# Mutating a minibinder against a bacterial antibiotic biosynthesis monooxygenase

The target was a bacterial antibiotic biosynthesis monooxygenase.

Target sequence: MILEIADIRIQPGRQADFERAVKQGFDVVFPQAKGFLGHEVRHGIESPERYVLLLHWATLEDHTVAFRGSPLYAQWRGLVGEFFAQPPLVEHFDLIGRSGAPDGTAR

Starting binder sequence: EEIIEFKNENIEARVMVDEDYGEVSFQLFPGGKKEVYINILVMPDKSMVYIFNGKIISKEEFEKKIDEVIEKFPEVKDLLEEAQRIAEEYAKR

Modelled complex:
Amino acid sequence: MILEIADIRIQPGRQADFERAVKQGFDVVFPQAKGFLGHEVRHGIESPERYVLLLHWATLEDHTVAFRGSPLYAQWRGLVGEFFAQPPLVEHFDLIGRSGAPDGTAR
Amino acid sequence: EEIIEFKNENIEARVMVDEDYGEVSFQLFPGGKKEVYINILVMPDKSMVYIFNGKIISKEEFEKKIDEVIEKFPEVKDLLEEAQRIAEEYAKR
């Protein structure tokens, strides 16, 4: 199980439109991707044009080979690419430790 | 990663290159409003996918759209042609 982090800077003033496009990507595109397990979207507090997408994949190659080489990748970039102020920084991480309940299902 | 910008009193345009993903995009803002978004994706098998205003289109349709953009905004011709050249260069790698 791998975490993908996509660090995205968008054009100023496009937050609402970008958030709608991201939601569409996670509602329609990513559920079709083999090995996709779930996501979070975080909006920057210090940098209001910054978003961090956290995507969970069963394997690294599910993202970097299968998704990247599929029509789904192009669909995703068609939804969100217009908003980028610079190319996203995309990196991958293994889990080495965890504590507490990380989800947002608090009452 | 590279950003090439063009701006005059009437329009703003830019090309962005994502070297990690083999993606070249072009954005055009006449009067400050986004009118054109083009994305050229070089896939891992070196094929190219063309996106115009969020829609995946054929190469033939893409070339027609490029001609229409240049006809309407001739000042972006050189920048648009540079974006295509960069993408073609990536496809040869």

Every structure and binding outcome described here was predicted by computation rather than measured.

## 1. Y21W+V42E

The Y21W+V42E mutant was predicted to bind less tightly than its parent, the starting binder, and was dropped. In a binder loop, Y21 had rested against target R68, Y73 and V90. The larger tryptophan exchanged the contact with target Y73 for one with H63. On binder strand 4, E42 kept valine's backbone hydrogen bond to target R68 but formed no salt bridge. Either the altered ring packing or the added charge may have been responsible.

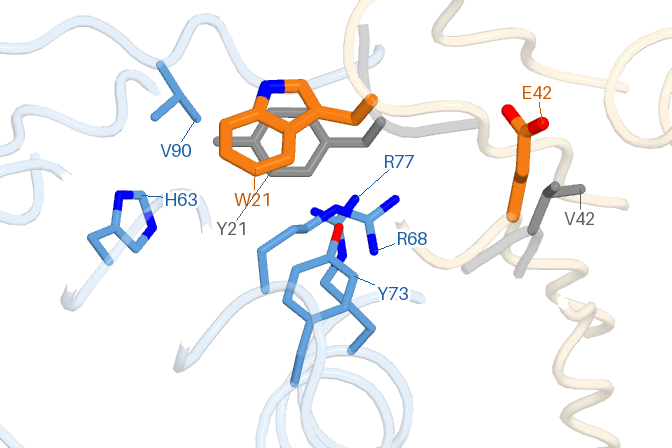
Y21W+V42E with target H63, R68, Y73, R77 and V90, showing old side chains in gray, new ones in orange and target residues in blue. Each close-up shows one of several predicted models, with close polar atoms joined by dashes; some don't hold up in repeat predictions, and the text doesn't count them.

## 2. M16R+Y21F

Relative to the parent, M16R+Y21F seemed to strongly disfavor complex formation in the model. On binder strand 2, M16 had lain against target F84 and Q86; arginine touched F84 and P87 and hydrogen-bonded to the F84 backbone. Binder F21 kept the backbone bond to target R68 but lost tyrosine's packing, and binder P44 also slipped off R68. The lost packing, or a charge beside the nonpolar F84 ring, could account for the decline.

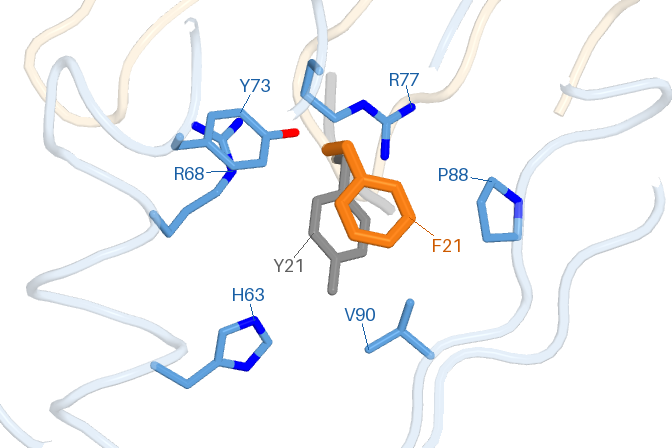
Y21F with target H63, R68, Y73, R77, P88 and V90.

## 3. R14Q+P44Q

Against the parent, the R14Q+P44Q mutant lost on predicted affinity. On binder strand 2, R14 had only grazed target Q11, and glutamine made no lasting contact. The binder's loop residue P44 had sat against target R68 and G69. Q44 kept G69 and hydrogen-bonded to the backbone of target T64, but left R68. Proline's rigidity may have helped shape this loop, although its role could not be separated from that of R14.

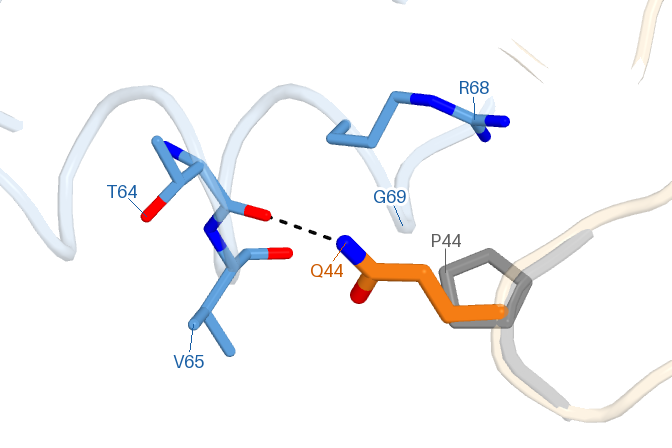
P44Q with target T64, V65, R68 and G69.

## 4. I3Q+M43Q

I3Q+M43Q yielded a binder expected to grip the target less firmly than the parent. On binder strand 1, I3 had leaned on target Q86, whereas Q3 merely brushed A85. On strand 4, M43's packing against target G69 gave way to hydrogen bonds with R68 and the G69 backbone. Binder P44 and I51 also lost contact with target R68 and G78, respectively. The new polar bonds apparently did not repay the lost packing.

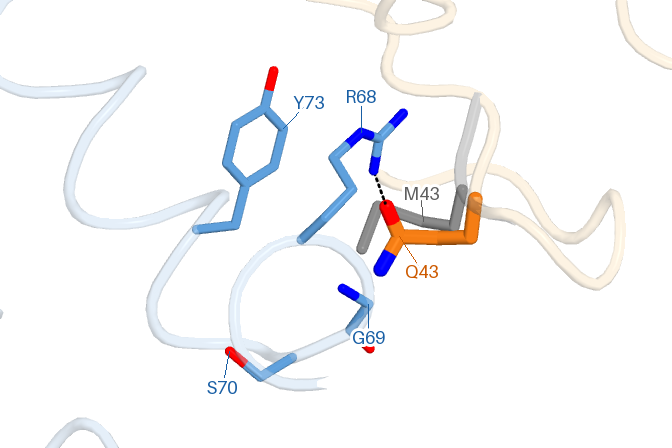
M43Q with target R68, G69, S70 and Y73.

## 5. V49I+I51V

Carrying V49I+I51V, the modelled complex appeared less stable than the parent's. In effect, the pair moved a methyl group along binder strand 5. I49 settled against target A74, which valine had scarcely reached, while V51 gave up isoleucine's packing against target G78 and only skimmed A74 and G78. This small exchange of contacts did not clearly explain the decline.

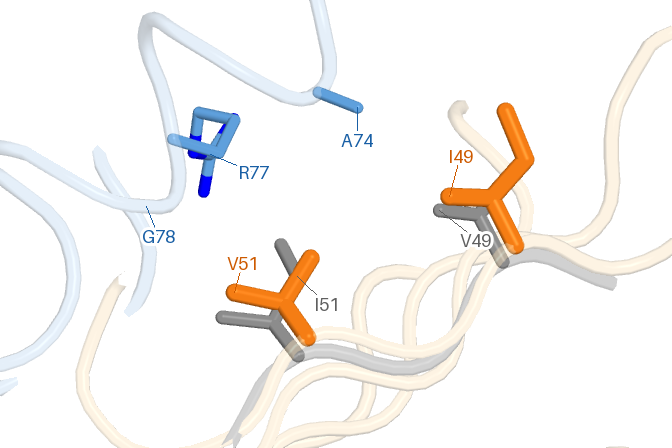
V49I+I51V with target A74, R77 and G78.

## 6. E23Q+Q27L

If tested, E23Q+Q27L was expected to come out far behind the parent. On binder strand 3, E23 had formed a salt bridge with target R77, and Q27 had hydrogen-bonded to target Q11 and the E82 backbone. The mutant could not be placed reliably on the target, so its contacts were unknown. Glutamine lacks the charge for a salt bridge and leucine's side chain cannot hydrogen-bond, making either a plausible cause.

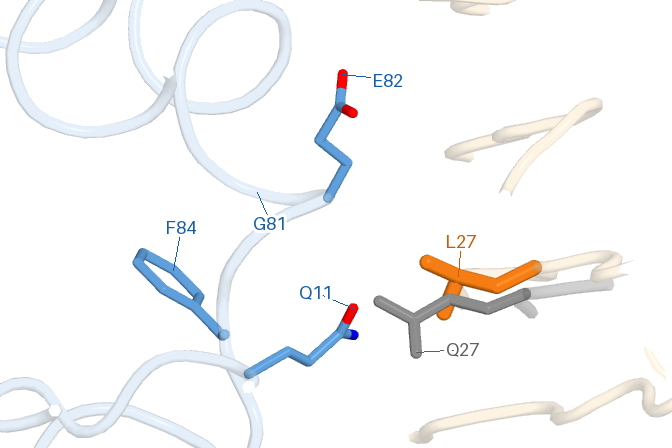
Q27L with target Q11, G81, E82 and F84.

## 7. R14A+I56P

The R14A+I56P mutant was computed to bind less tightly than the parent. Alanine removed the faint contact between binder R14 and target Q11. In a binder loop, I56 had covered A74 and Q75 on a target helix, and proline held neither. Losing that nonpolar cover was a likely cost, though the arginine's removal could also have contributed.

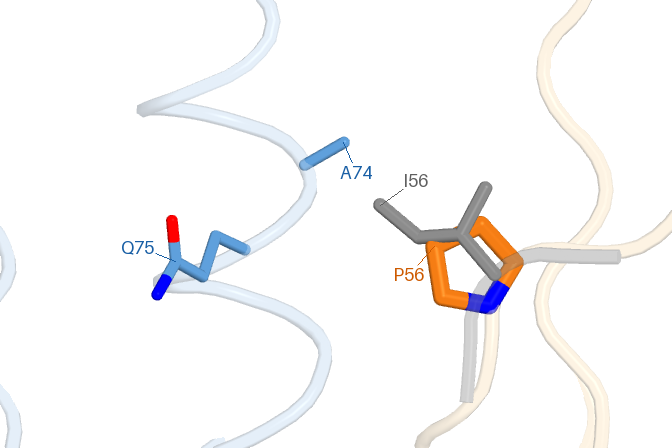
I56P with target A74 and Q75.

## 8. D18G+K34Q

Relative to the parent, D18G+K34Q was predicted to favor complex formation, and this mutant became the new parent. Both mutations lay in binder loops. Glycine gave up D18's contact with target P87. Q34 lost lysine's salt bridge to target E82 but stayed against that residue, hydrogen-bonding to its backbone and to target Q11.

Elsewhere, binder Y21 let go of target R68 and V90. Target R68 instead formed a salt bridge with binder D20 and a hydrogen bond with the binder's G22 backbone, while binder N39 bonded to target R77. Glycine's flexibility may have let its loop resettle, but neither mutation was tried alone.

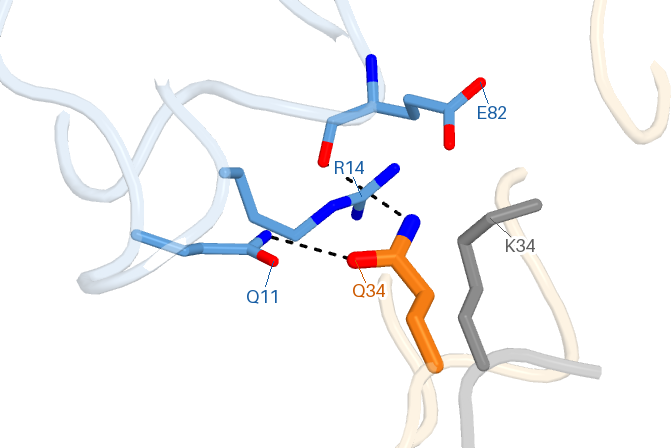
K34Q with the target's Q11, R14 and E82.

## 9. Y21E+F73Y

Against the parent, the Y21E+F73Y mutant won on predicted affinity and was carried forward. Neither binder loop position touched the target steadily before or after mutation, and binder N39, L41 and I51 lost contacts with target R77. The contacts therefore did not explain the gain. One possibility was longer-range attraction between binder E21 and the target's arginines.

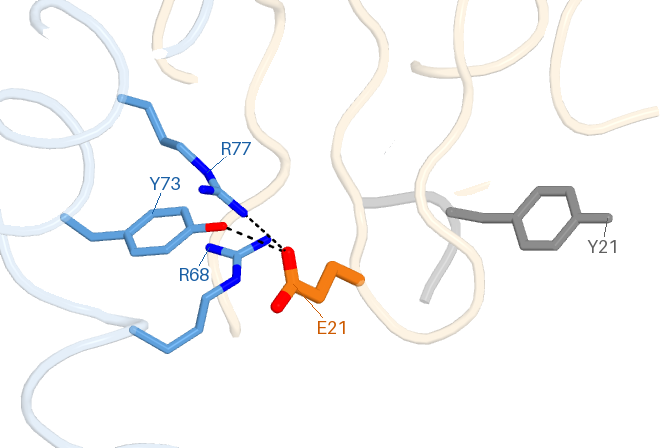
Y21E with target R68, Y73 and R77, the old binder laid onto the new pose.

## 10. E23H+V42I

E23H+V42I yielded a binder predicted to grip the target far less firmly than the parent. Binder E23 had hydrogen-bonded to target Y73 and formed a salt bridge with R77, while the binder's V42 backbone had bonded to target R68. No trustworthy arrangement emerged for the mutant complex. Histidine's lack of negative charge offered one explanation, and the extra bulk at position 42 another.

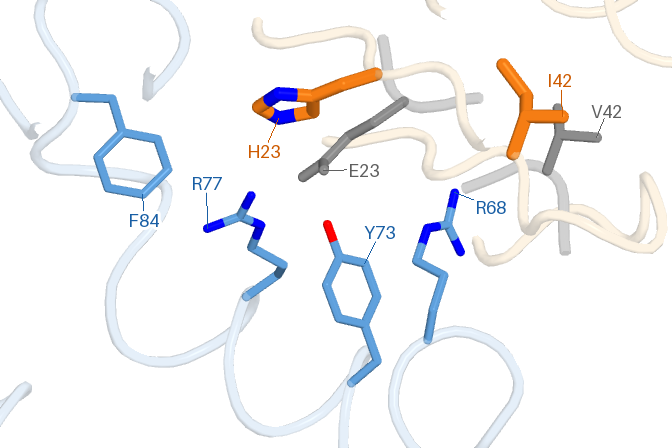
E23H+V42I with target R68, Y73, R77 and F84, the mutant laid onto the parent's pose.

## 11. M16L+N39E

Carrying M16L+N39E, the modelled complex appeared more stable than the parent's, and both mutations were kept. Binder L16 preserved methionine's packing against target F84, Q86 and P87. On binder strand 4, N39 had hardly reached target R77, whereas the longer, charged glutamate lay against it and formed a salt bridge.

Binder E23 switched its own salt bridge from target R77 to R68. Binder E1 and L41 gained packing against target P87 and R77, respectively, while binder Q27 lost its bond to the target's E82 backbone. Pairing each arginine with its own glutamate plausibly helped, although leucine may have shared the credit.

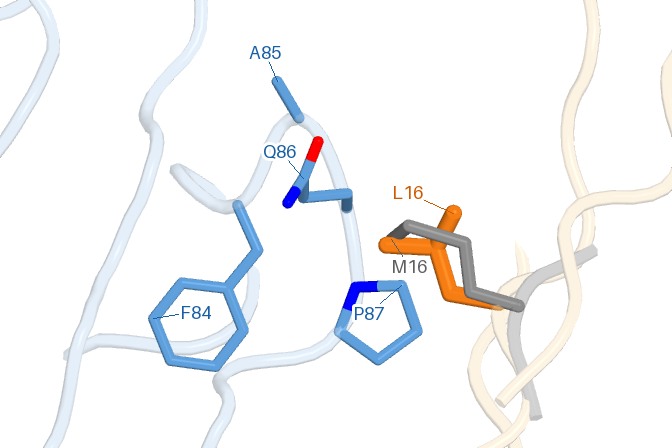
M16L with target F84, A85, Q86 and P87.

## 12. E23P+Y90I

In a test, E23P+Y90I was expected to finish far behind the parent. Binder P23 still touched target R68 and Y73, but without glutamate's salt bridge and hydrogen bond. Binder E1, I3 and L16 lost packing along the target's F84–P87 loop, and new contacts from binder R14, F29 and K33 apparently did not compensate. Proline both removed a charge and may have distorted strand 3. Position 90, in binder helix 2, made no steady target contact, so any effect there was probably indirect.

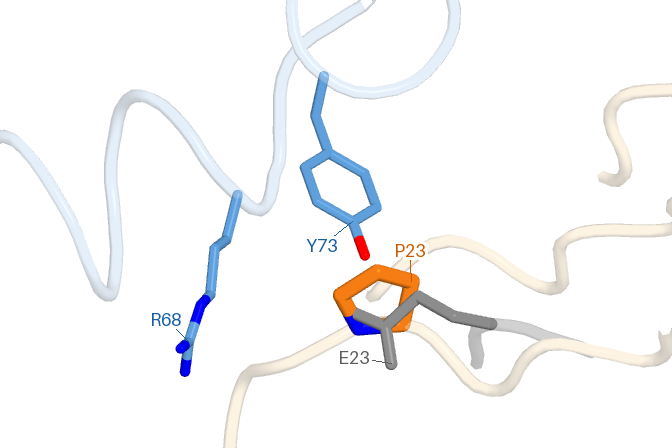
E23P with target R68 and Y73, the old binder laid onto the new pose.

## 13. E9G+I57V

The E9G+I57V mutant was predicted to bind about as tightly as the parent, which was retained. Both positions lay in binder loops, and neither the old nor the new residues engaged the target, consistent with the unchanged outcome.

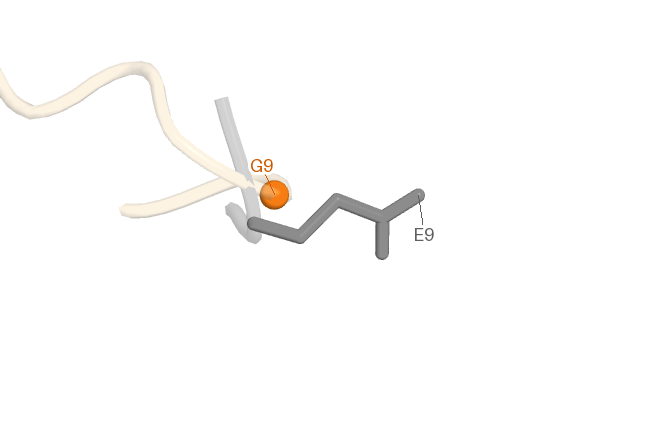
E9G, with no target residue near enough to be drawn.

## 14. L41Q+I56Y

Relative to the parent, L41Q+I56Y seemed to strongly disfavor complex formation in the prediction. On binder strand 4, L41 had nestled against target Y73, A74 and R77, while binder I56 covered target A74 and Q75. The mutant's position on the target was too uncertain to assign contacts. A polar amide in this packed patch, or a bulky ring beside it, could have spoiled the fit against the helix.

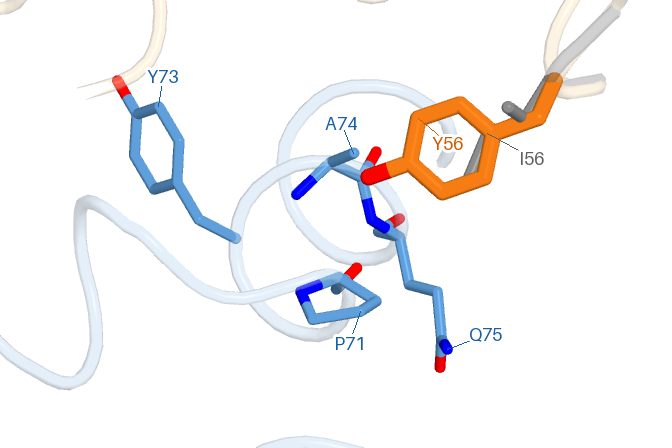
I56Y with target P71, Y73, A74 and Q75, the mutant laid onto the parent's pose.

## 15. R14M+I51M

Against the parent, the R14M+I51M mutant lost heavily on computed affinity. Binder R14 had only brushed target Q11 and A85, while binder I51 had fitted against target A74, R77 and G78. No dependable binding geometry was found for the mutant. Long, flexible methionine may have suited the helix surface poorly, or the charge at position 14 may have mattered more than its light contacts suggested.

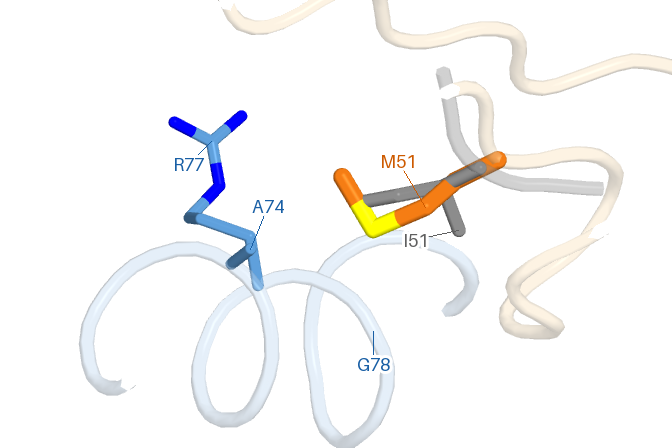
I51M with target A74, R77 and G78.

## 16. V42W+P44L

V42W+P44L yielded a binder modelled as gripping the target much less firmly than the parent. Binder W42 lost valine's backbone hydrogen bond to target R68, while L44 touched R68 as well as G69, proline's partner. Binder G22 also lost its backbone bond to R68, and binder L16 left target Q86 and P87. Although binder E21 reached target V90 and binder E23 regained its salt bridge to target R77, the larger side chains seemed to have pushed the interface out of alignment.

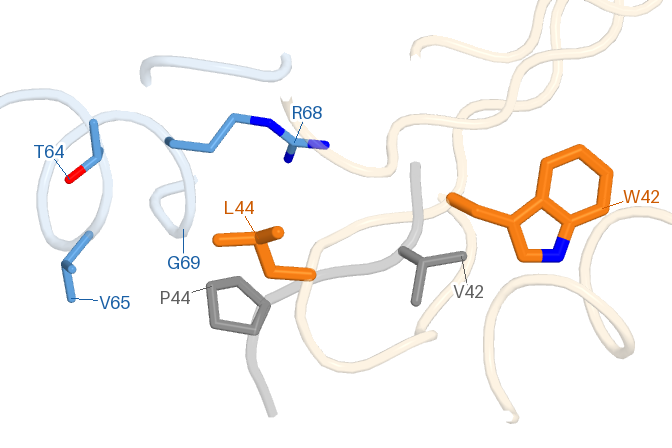
V42W+P44L with target T64, V65, R68 and G69.

## 17. I3V+I66V

Carrying I3V+I66V, the predicted complex appeared about as stable as the parent's, and the mutations were not kept. Binder V3 held on to target Q86 but lost isoleucine's contact with P87, suggesting that a smaller nonpolar residue sufficed. Position 66, in binder helix 1, had no lasting target contact in either form.

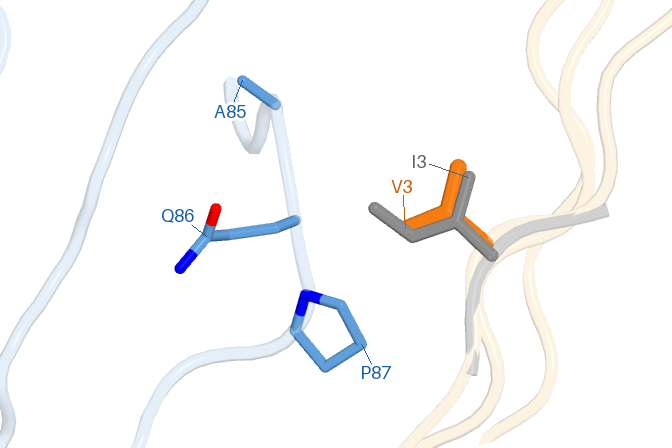
I3V with target A85, Q86 and P87.

## 18. R14K+I51L

If tested, R14K+I51L was expected to come out roughly level with the parent, which was retained. Binder K14 preserved the positive charge and a glancing contact with target A85. Binder L51 touched target A74, R77 and G78 more lightly than isoleucine had, while binder Q34 gained packing against target E82. Close packing at position 51 thus seemed dispensable in this combination.

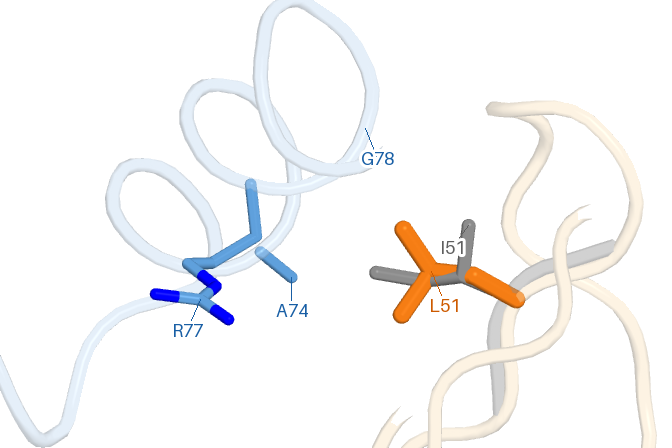
I51L with target A74, R77 and G78.

## The final design and what the target wanted

The best design was mutant 11, which carried M16L+D18G+Y21E+K34Q+N39E+F73Y, accumulated from mutants 8, 9 and 11. It was predicted to bind far better than the starting binder, and its interface was modelled with confidence.

Final binder sequence: EEIIEFKNENIEARVLVGEDEGEVSFQLFPGGKQEVYIEILVMPDKSMVYIFNGKIISKEEFEKKIDEVIEKYPEVKDLLEEAQRIAEEYAKR

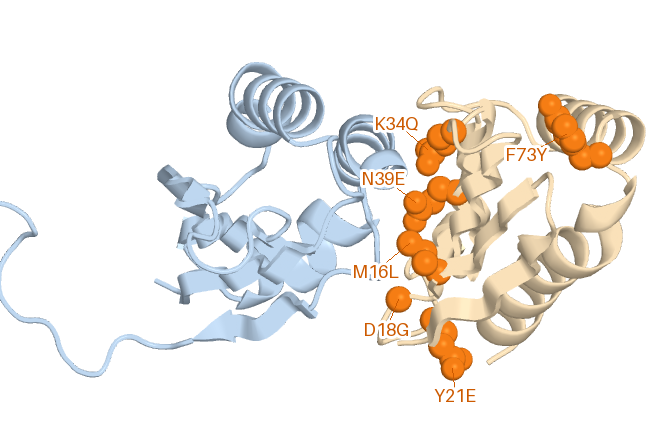
The whole final complex, with the target in pale blue, the binder in pale orange and side chains that differ from the start as orange spheres.

The predictions favored glutamates at binder positions 23 and 39, paired with target R68 and R77. Every mutant that replaced E23 fared far worse. Target R68 was also held by the binder backbone at G22 and V42, and all mutants that altered V42 or nearby P44 fell behind. Binder Q27 and Q34 supplied neutral hydrogen-bonding groups for target Q11 and the backbone at E82 and F84. Glycine at binder position 18 and glutamate at 21 accompanied gains without steady contacts of their own.

Around these polar contacts, the predictions favored moderately sized nonpolar side chains: binder L41, I51 and I56 against the target helix from Y73 to G78, binder M43 against target G69, and binder I3 and L16 against the target's F84–P87 loop. Binder F29 and Y37 added aromatic packing but were never varied. Valine at binder position 3, lysine at 14 and leucine at 51 were tolerated.

Because mutations came in pairs, the effect of each remained an inference. Within that limit, the predictions argued against removing the binder's charge at 14 or 23, putting polar residues at 3, 16, 41 or 43, enlarging 42 and 44, or placing leucine at 27, methionine at 51, or proline or tyrosine at 56.